A tryptophan, the broadest of side chains, marks the helical part of this binding site. It belongs to a Gfo/Idh/MocA family oxidoreductase from an unclassified Okeania, of which the chain shown may be one domain. The binder is a nanobody, numbered sequentially rather than by an antibody scheme.

Target: MTDTLRFGIVGTGWIARVIAQGLVDAKNCALVGVASRSISRAQEFGQQFGDVKGFDSWQDLIAWSGVDAIYIATPTALKEEIAVVAAQQKKHVLVDKPFY

Starting nanobody: QVQLVESGGGLVQAGGSLRLSCAASGSLSGIIVRGWYRQAPGKQRELVAAISRKGLTGYADSVKGRFTLSRDNAKNTVYLQMNSLKPEDTAVYYCNVAGLRSYWGQGTQVTVSS

Predicted starting complex, target first:
């Protein structure tokens, strides 16, 4: 029943698009949410990948009970802050590059 | 467990081309993306190009139009074709596979002389 991890993505850039397709194609994973500072960009991005909920706040995506894991796809210095908040809320955290 | 082996780096004149290879051994089940990063001396490691399981590619703005990612599923290998190389492309290039677990290669040096 709970074999599928429900992923949210923070960011809507080129790496977010590649990750979203990878999640849709993978077994035991589903893309369920995406966050962007712009709700319209989040919604437009999500529609490309199915029934994906858009958020205008990465904090709201992380707090949402519908998500189990967060992929951080932003190009900004916010990666560490987002990773810490997600971990504090017991979400799995993946980033597109190492913190070192 | 996945092991990654990069090859194809070297010294090349500006305007030249190189093709990097990243062969993976082991199972890639659970991996959602493969890609290439680079790290120039004194700079942070940056994502250059990425490819999804079904072949969707993306590129950093600094390399669009010059670099092309491709794959050979029979050899479990991804390639980075680097054309029109510039001195600012000089870096150690690392291949990466990522999902719930992440694996890195040892890196291959690319040096572009003016």
């Amino acid at each position: 029943m709970t074999d599928t991890l429900r992923f949210g993505i923070v960011g809507t850039g080129w790496i977010a698009r590649v990750i979203a397709q990878g999640l849709v194609d993978a077994k035991n994973c589903a893309l369920v949410g995406v966050a962007s500072r712009s709700i319209s960009r989040a919604q437009e991005f999500g529609q490309q990948f199915g029934d994906v909920k858009g958020f205008d706040s990465w904090q709201d995506l992380i707090a949402w009970s519908g998500v189990d894991a967060i992929y951080i796809a932003t190009p900004t210095a916010l990666k560490e802050e987002i990773a810490v908040v997600a971990a504090q809320q017991k979400k799995h955290v993946l980033v597109d590059k190492p913190f070192y | 467990q996945v092991q990654l082996v990069e090859s194809g780096g070297g010294l090349v004149q500006a305007g030249g081309s190189l093709r990097l290879s990243c062969a993976a051994s082991g199972s890639l089940s659970g991996i959602i993306v493969r890609g290439w990063y680079r790290q120039a001396p004194g700079k942070q490691r940056e994502l250059v190009a990425a490819i999804s399981r079904k072949g969707l590619t993306g590129y950093a703005d600094s390399v669009k139009g010059r670099f092309t990612l491709s794959r050979d599923n029979a050899k479990n290998t991804v390639y980075l074709q680097m054309n029109s190389l510039k001195p600012e492309d000089t870096a150690v290039y690392y291949c990466n596979v990522a999902g719930l677990r992440s694996y890195w290669g040892q890196g291959t040096q690319v040096t572009v002389s003016s």

Nothing here is measured: the structures are predicted, and every effect on binding is a judgment drawn from how the modelled interface scores.

The tryptophan is the target's Trp14, and its helix continues through Ile15, Val18, Ile19, Gln21, Gly22, Leu23 and Asp25. Strands contribute Leu5, Phe7, Cys29, Tyr71, Leu94 and Val95, and a loop adds Asp96, Lys97 and Pro98. At the start, the nanobody's CDR1 and CDR2 lie along the helix, CDR3 reaches the strands, and the framework meets both Trp14 and the loop. Each candidate is built on the current lead and compared with it, and replacements are kept only when it takes over.

The first candidate, S52F/L56E, alters CDR2, where Ser52 rests against the target's Gln21 and Leu56 against Arg17 and Gln21. Predicted affinity is lower. No reliable binding pose emerges, so there are no new contacts to read. The phenylalanine may crowd the helix, or the glutamate may be a poor substitute for a nonpolar contact.

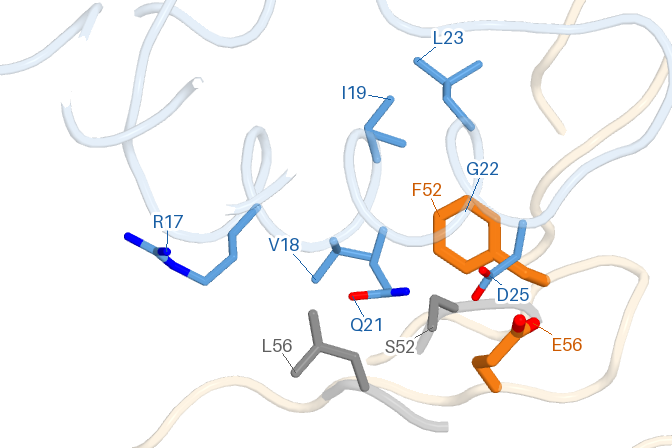
S52F/L56E near the target's Arg17, Gln21 and Gly22, with old side chains gray, new ones orange and target residues blue. Here and below, any dashes link polar atoms that lie close in one sampled model; the text goes by what most predictions agree on, which may be fewer bonds.

G58T adds a side chain to a CDR2 glycine that only grazes the target's Trp14 and Val18. This candidate underperforms in silico, and its placement is uncertain. A branched residue may lack room there, or may disfavor a backbone shape that glycine allows.

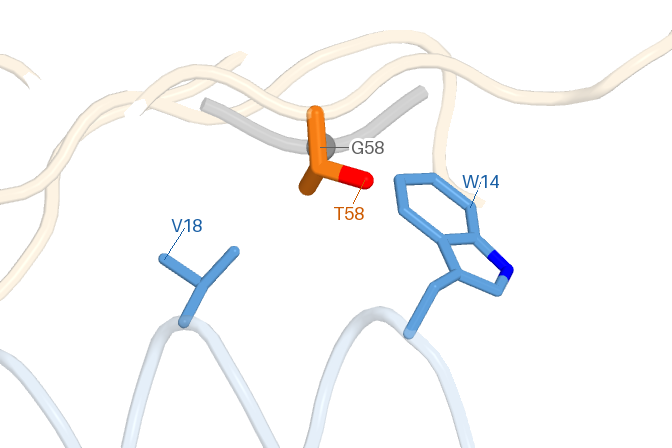
G58T beside the target's Trp14 and Val18.

S52N/Y59R changes the serine next to the target's Gln21 and a CDR2 tyrosine that brushes Trp14. It scores below the current lead, again without a trustworthy pose. Position 52 has once more grown larger, but the arginine could equally be responsible.

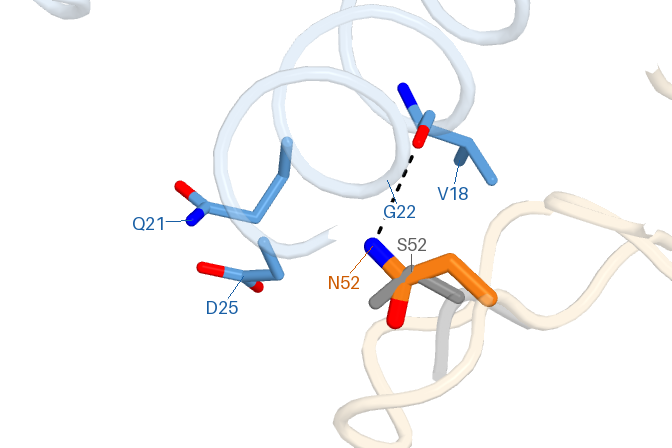
S52N with the target's Val18, Gln21, Gly22 and Asp25.

V33I/A98N involves two loops. In CDR1, Val33 touches the target's Ile19, while Ala98 in CDR3 has no steady partner. Predicted affinity rises, and this becomes the current lead. Ile33 reaches both Val18 and Ile19 of the target, and Asn98 hydrogen-bonds to Tyr71 and the backbone of Val95. A longer aliphatic chain suits the oily helix face, and an amide suits the polar groups of the strands, though the credit cannot be divided.

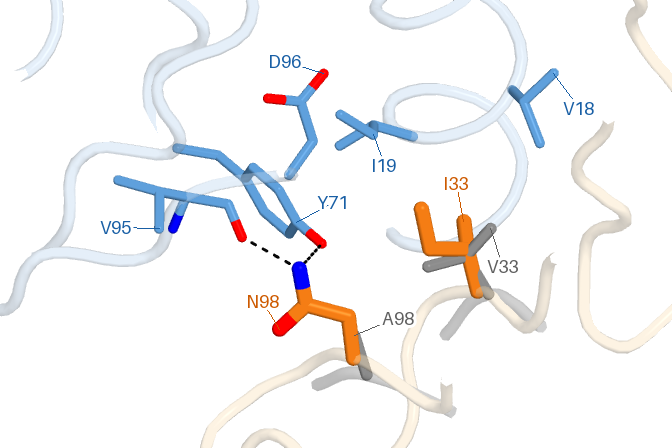
V33I/A98N among the target's Val18, Ile19, Tyr71, Val95 and Asp96.

S52A removes the hydroxyl from the serine beside the target's Gln21. The candidate outperforms the current lead in silico and succeeds it. Ala52 keeps that contact, while the binder's Lys54 gains a backbone hydrogen bond to the target's Asp25 and Leu100 meets the target's Leu5. A small nonpolar group probably lets CDR2 settle against the helix without burying a hydroxyl.

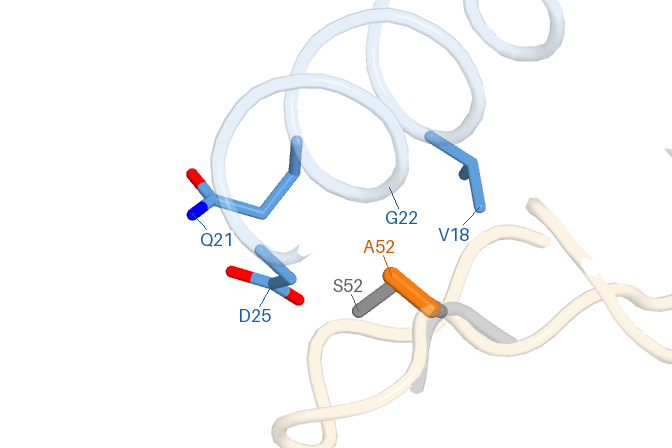
S52A facing the target's Val18, Gln21, Gly22 and Asp25.

R53Y/T57Y puts two aromatic rings into CDR2. Arg53 lies against the target's Asp25 and hydrogen-bonds to it through the backbone, and Thr57 skims Val18. Predicted affinity falls steeply, and the model cannot place the binder with assurance. Loss of a positive charge near the aspartate is one possible cause, and added bulk is another.

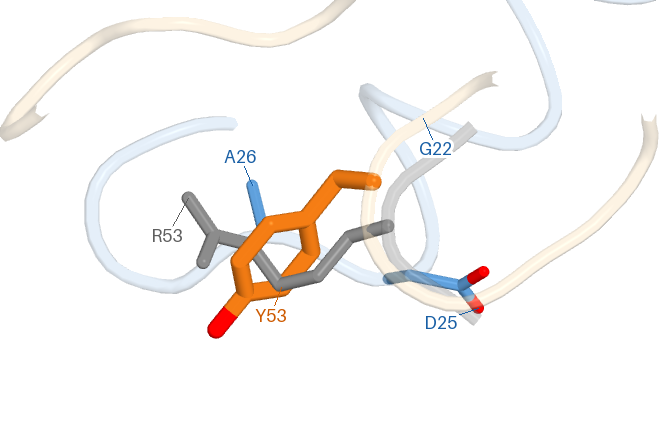
R53Y near the target's Gly22, Asp25 and Ala26.

L56G strips away the CDR2 leucine that leans on the target's Gln21. Predicted affinity is essentially unchanged, so the current lead stands. Gly56 just brushes the target's Val18, and the binder's Leu100 loses touch with Leu5. The leucine at 56 apparently contributes little overall.

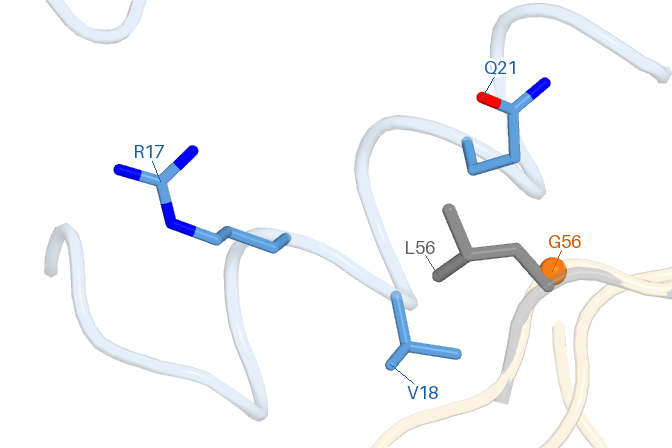
L56G with the target's Arg17, Val18 and Gln21.

I33L moves the branch point of the CDR1 side chain that spans the target's Val18 and Ile19. It scores below the current lead. Leu33 holds only Ile19, and a new hydrogen bond from the binder's Gln44 to the target's Lys97 does not compensate. Isoleucine seems to offer the right combination of length and shape to cover both helix residues.

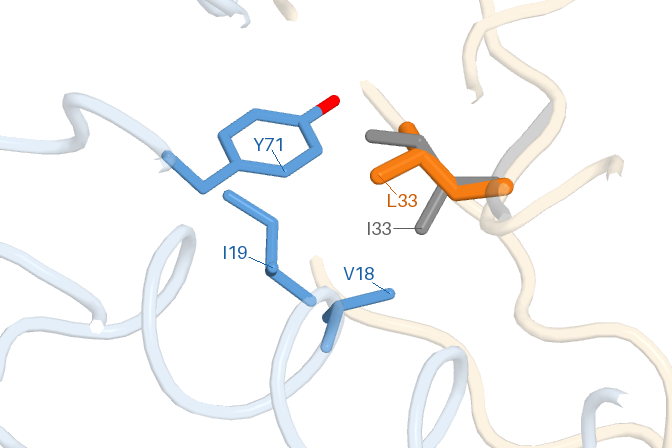
I33L against the target's Val18, Ile19 and Tyr71.

A52M lengthens the alanine beside the target's Gln21. Predicted affinity is much lower, and no dependable pose remains. Since this replacement comes alone, it supports the inference that position 52 has little room. The target's nearby Gly22 has no side chain, which may invite a close approach that a long residue would prevent.

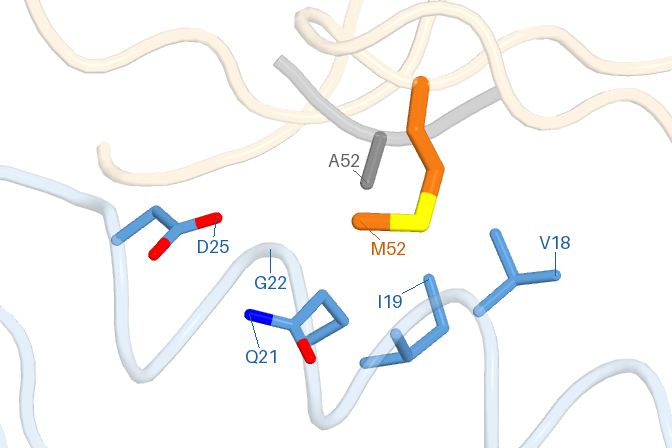
A52M alongside the target's Val18, Ile19, Gln21, Gly22 and Asp25.

I51A trims a CDR2 isoleucine in only marginal contact with the target's Val18. The result underperforms in silico. Ala51 is just as marginal, but the binder's framework residue Ala60 loses the target's Trp14. Position 51 usually points into a nanobody's own core, so the isoleucine may brace the surface that does the binding.

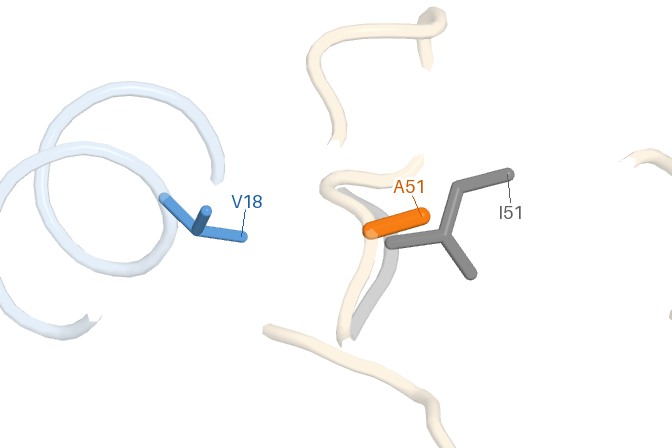
I51A near the target's Val18.

L100F puts a ring at the CDR3 position where leucine touches the target's Leu5. Predicted affinity is higher, making this the current lead. Phe100 lies against the target's Leu5, Phe7 and Cys29. A broad aromatic face probably covers this hydrophobic patch on the strands more fully than leucine does.

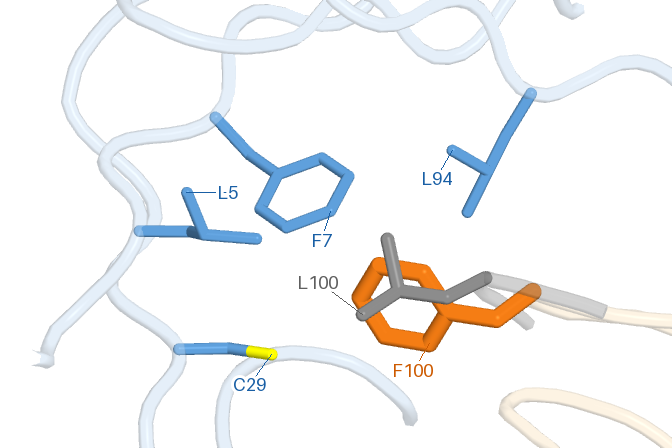
L100F with the target's Leu5, Phe7, Cys29 and Leu94.

L56G returns in this new background, where Leu56 touches the target's Val18 and Gln21. The candidate scores about level with the current lead and is not adopted. Glycine only grazes those residues, while the binder's Ala50 picks up Val18, perhaps offsetting the loss.

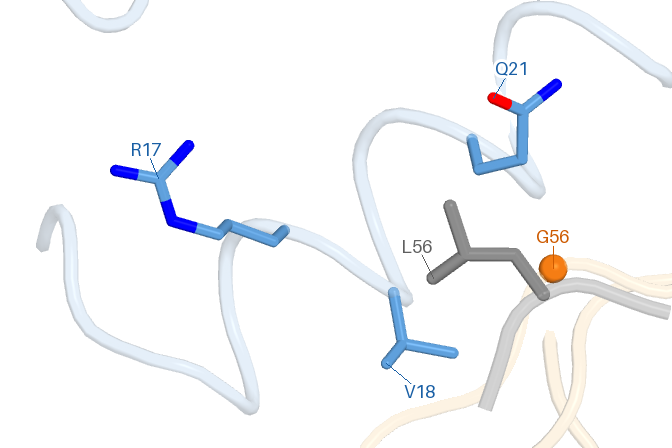
L56G beside the target's Arg17, Val18 and Gln21.

G99L/F100I reshapes CDR3. Gly99 lightly touches the target's Tyr71 and Leu94, and Phe100 covers Leu5, Phe7 and Cys29. Predicted affinity falls. Leu99 meets the target's Ile19 and uses its backbone to hydrogen-bond with Tyr71 and the Asp96 backbone, but Ile100 reaches only Leu94. The target's Tyr71 also loses contact with the binder's Ile32, and bonds to the backbone of Asn98 instead of its side chain. The new interactions seem not to repay those surrendered, though neither replacement can be blamed alone.

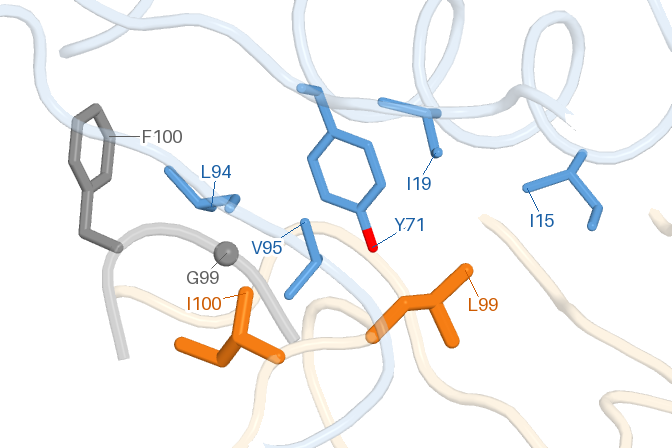
G99L/F100I near the target's Ile15, Ile19, Tyr71, Leu94 and Val95, with the old binder laid onto the new pose.

R34W/L56G combines a change at Arg34, a CDR1 residue with no steady target contact, with removal of the leucine touching the target's Val18 and Gln21. It scores above the current lead, and both replacements are carried forward. Trp34 has no steady contact either, and Gly56 only skims its neighbors. L56G alone made no difference in this background, which points to the tryptophan, by itself or with the glycine. The contacts do not explain the gain, although the ring might steady the nanobody's own loops.

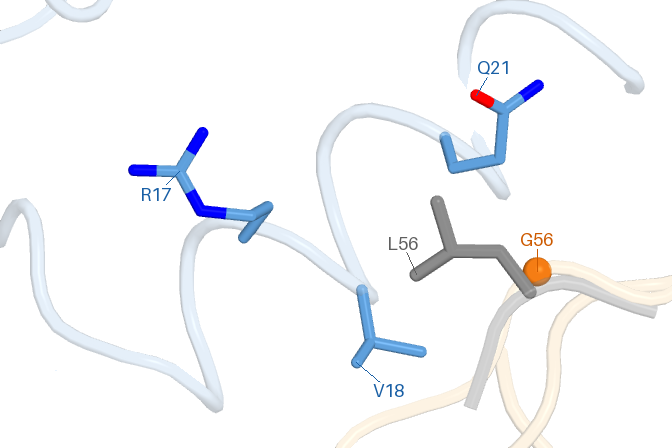
L56G near the target's Arg17, Val18 and Gln21.

A52I/F100L replaces both the alanine against the target's Gln21 and the phenylalanine that now covers Leu5, Phe7, Cys29 and Leu94. Predicted affinity drops sharply, with no credible pose. Leu100 was compatible with a defined complex earlier, so suspicion falls mainly on crowding by Ile52, probably compounded by loss of the ring.

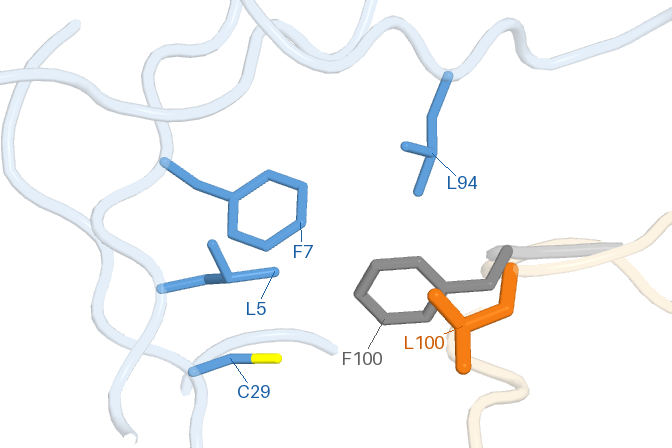
F100L among the target's Leu5, Phe7, Cys29 and Leu94, with the variant laid onto the earlier design's pose.

T57H exchanges the CDR2 threonine at the fringe of the target's Val18. Predicted affinity holds steady, and the current lead stays. His57 is equally peripheral, suggesting that this position can hold a small ring without profiting from it.

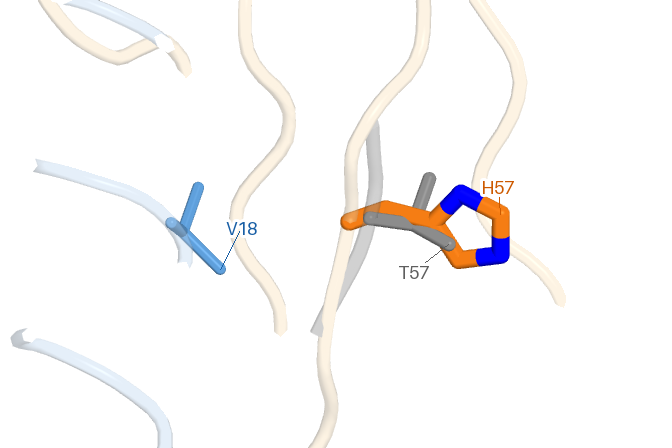
T57H near the target's Val18.

I32V shortens by one carbon the CDR1 residue nestled among the target's Ile19, Gly22, Leu23 and Tyr71. The candidate scores far below the current lead. Val32 keeps the helix contacts but no longer reaches Tyr71. The binder also loses the Arg53 backbone bond to the target's Asp25 and the Ala60 contact with Trp14, although its Tyr37 gains interactions with Asp96. Isoleucine appears to bridge helix and strand, and shortening it may shift the whole nanobody.

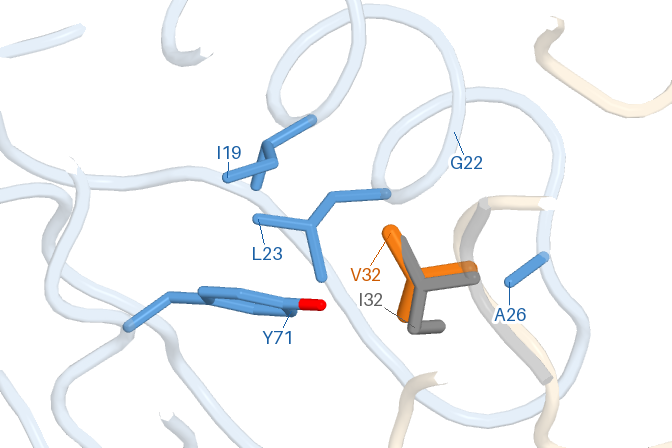
I32V amid the target's Ile19, Gly22, Leu23, Ala26 and Tyr71.

I51L swaps the isoleucine at the edge of the target's Val18 for its isomer. Predicted affinity is lower. Leu51 remains at the edge and the binder's Ala50 gains the target's Trp14, so the contacts do not account for the decline. Together with I51A, the result suggests that isoleucine's particular shape supports CDR2 from within.

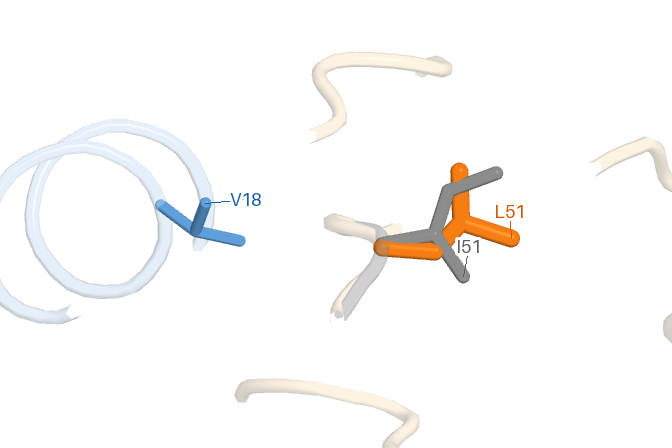
I51L beside the target's Val18.

A50D/R53S alters two CDR2 residues: Ala50 sits against the target's Val18, and the Arg53 backbone bonds to Asp25. The candidate underperforms badly in silico and yields no reliable pose. Burying a carboxylate against valine would be costly, and removing the arginine may weaken attraction to Asp25, but the two effects are not separated.

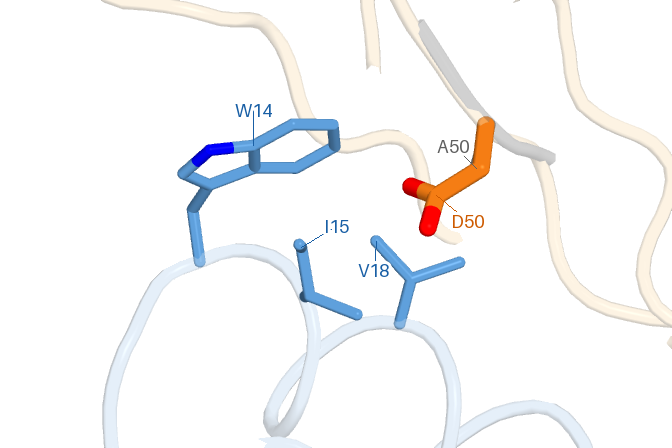
A50D near the target's Trp14, Ile15 and Val18, with the variant laid onto the earlier design's pose.

The best design overall carries V33I/R34W/S52A/L56G/A98N/L100F. Its predicted affinity is far higher than that of the starting nanobody, and its interface is modelled with confidence.

Final nanobody: QVQLVESGGGLVQAGGSLRLSCAASGSLSGIIIWGWYRQAPGKQRELVAAIARKGGTGYADSVKGRFTLSRDNAKNTVYLQMNSLKPEDTAVYYCNVNGFRSYWGQGTQVTVSS

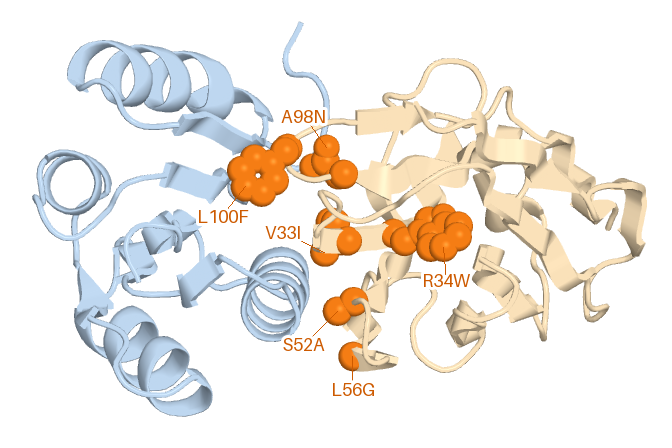
The final complex, with the target pale blue, the binder pale orange and side chains that differ from the start as orange spheres.

The predictions favor a binder that fits closely shaped nonpolar side chains to the target's helix and strands. Isoleucine at binder position 32 links the helix to the target's Tyr71, isoleucine at 33 covers Val18 and Ile19, and phenylalanine at 100 covers Leu5, Phe7, Cys29 and Leu94. Alanine suits the apparently tight space at 52, and another alanine at 50 meets the target's Val18. In the framework, Leu47 and Ala60 hold the target's Trp14, and Trp104 meets its Pro98.

Modelled hydrogen bonds complete the fit: the binder's Asn98 to the target's Tyr71 and Val95, the backbones of Arg53 and Lys54 to Asp25, and Tyr37 and Arg45 to the Asp96–Lys97 loop. Ile51 and Trp34 are favored despite little or no contact, while 56 and 57 allow some latitude. The predictions argue against enlarging 52, shortening 32, using leucine at 33, replacing Ile51 or putting threonine at 58. Less certainly, since these changes came in pairs, they also discourage an acid at 50 and the loss of Arg53.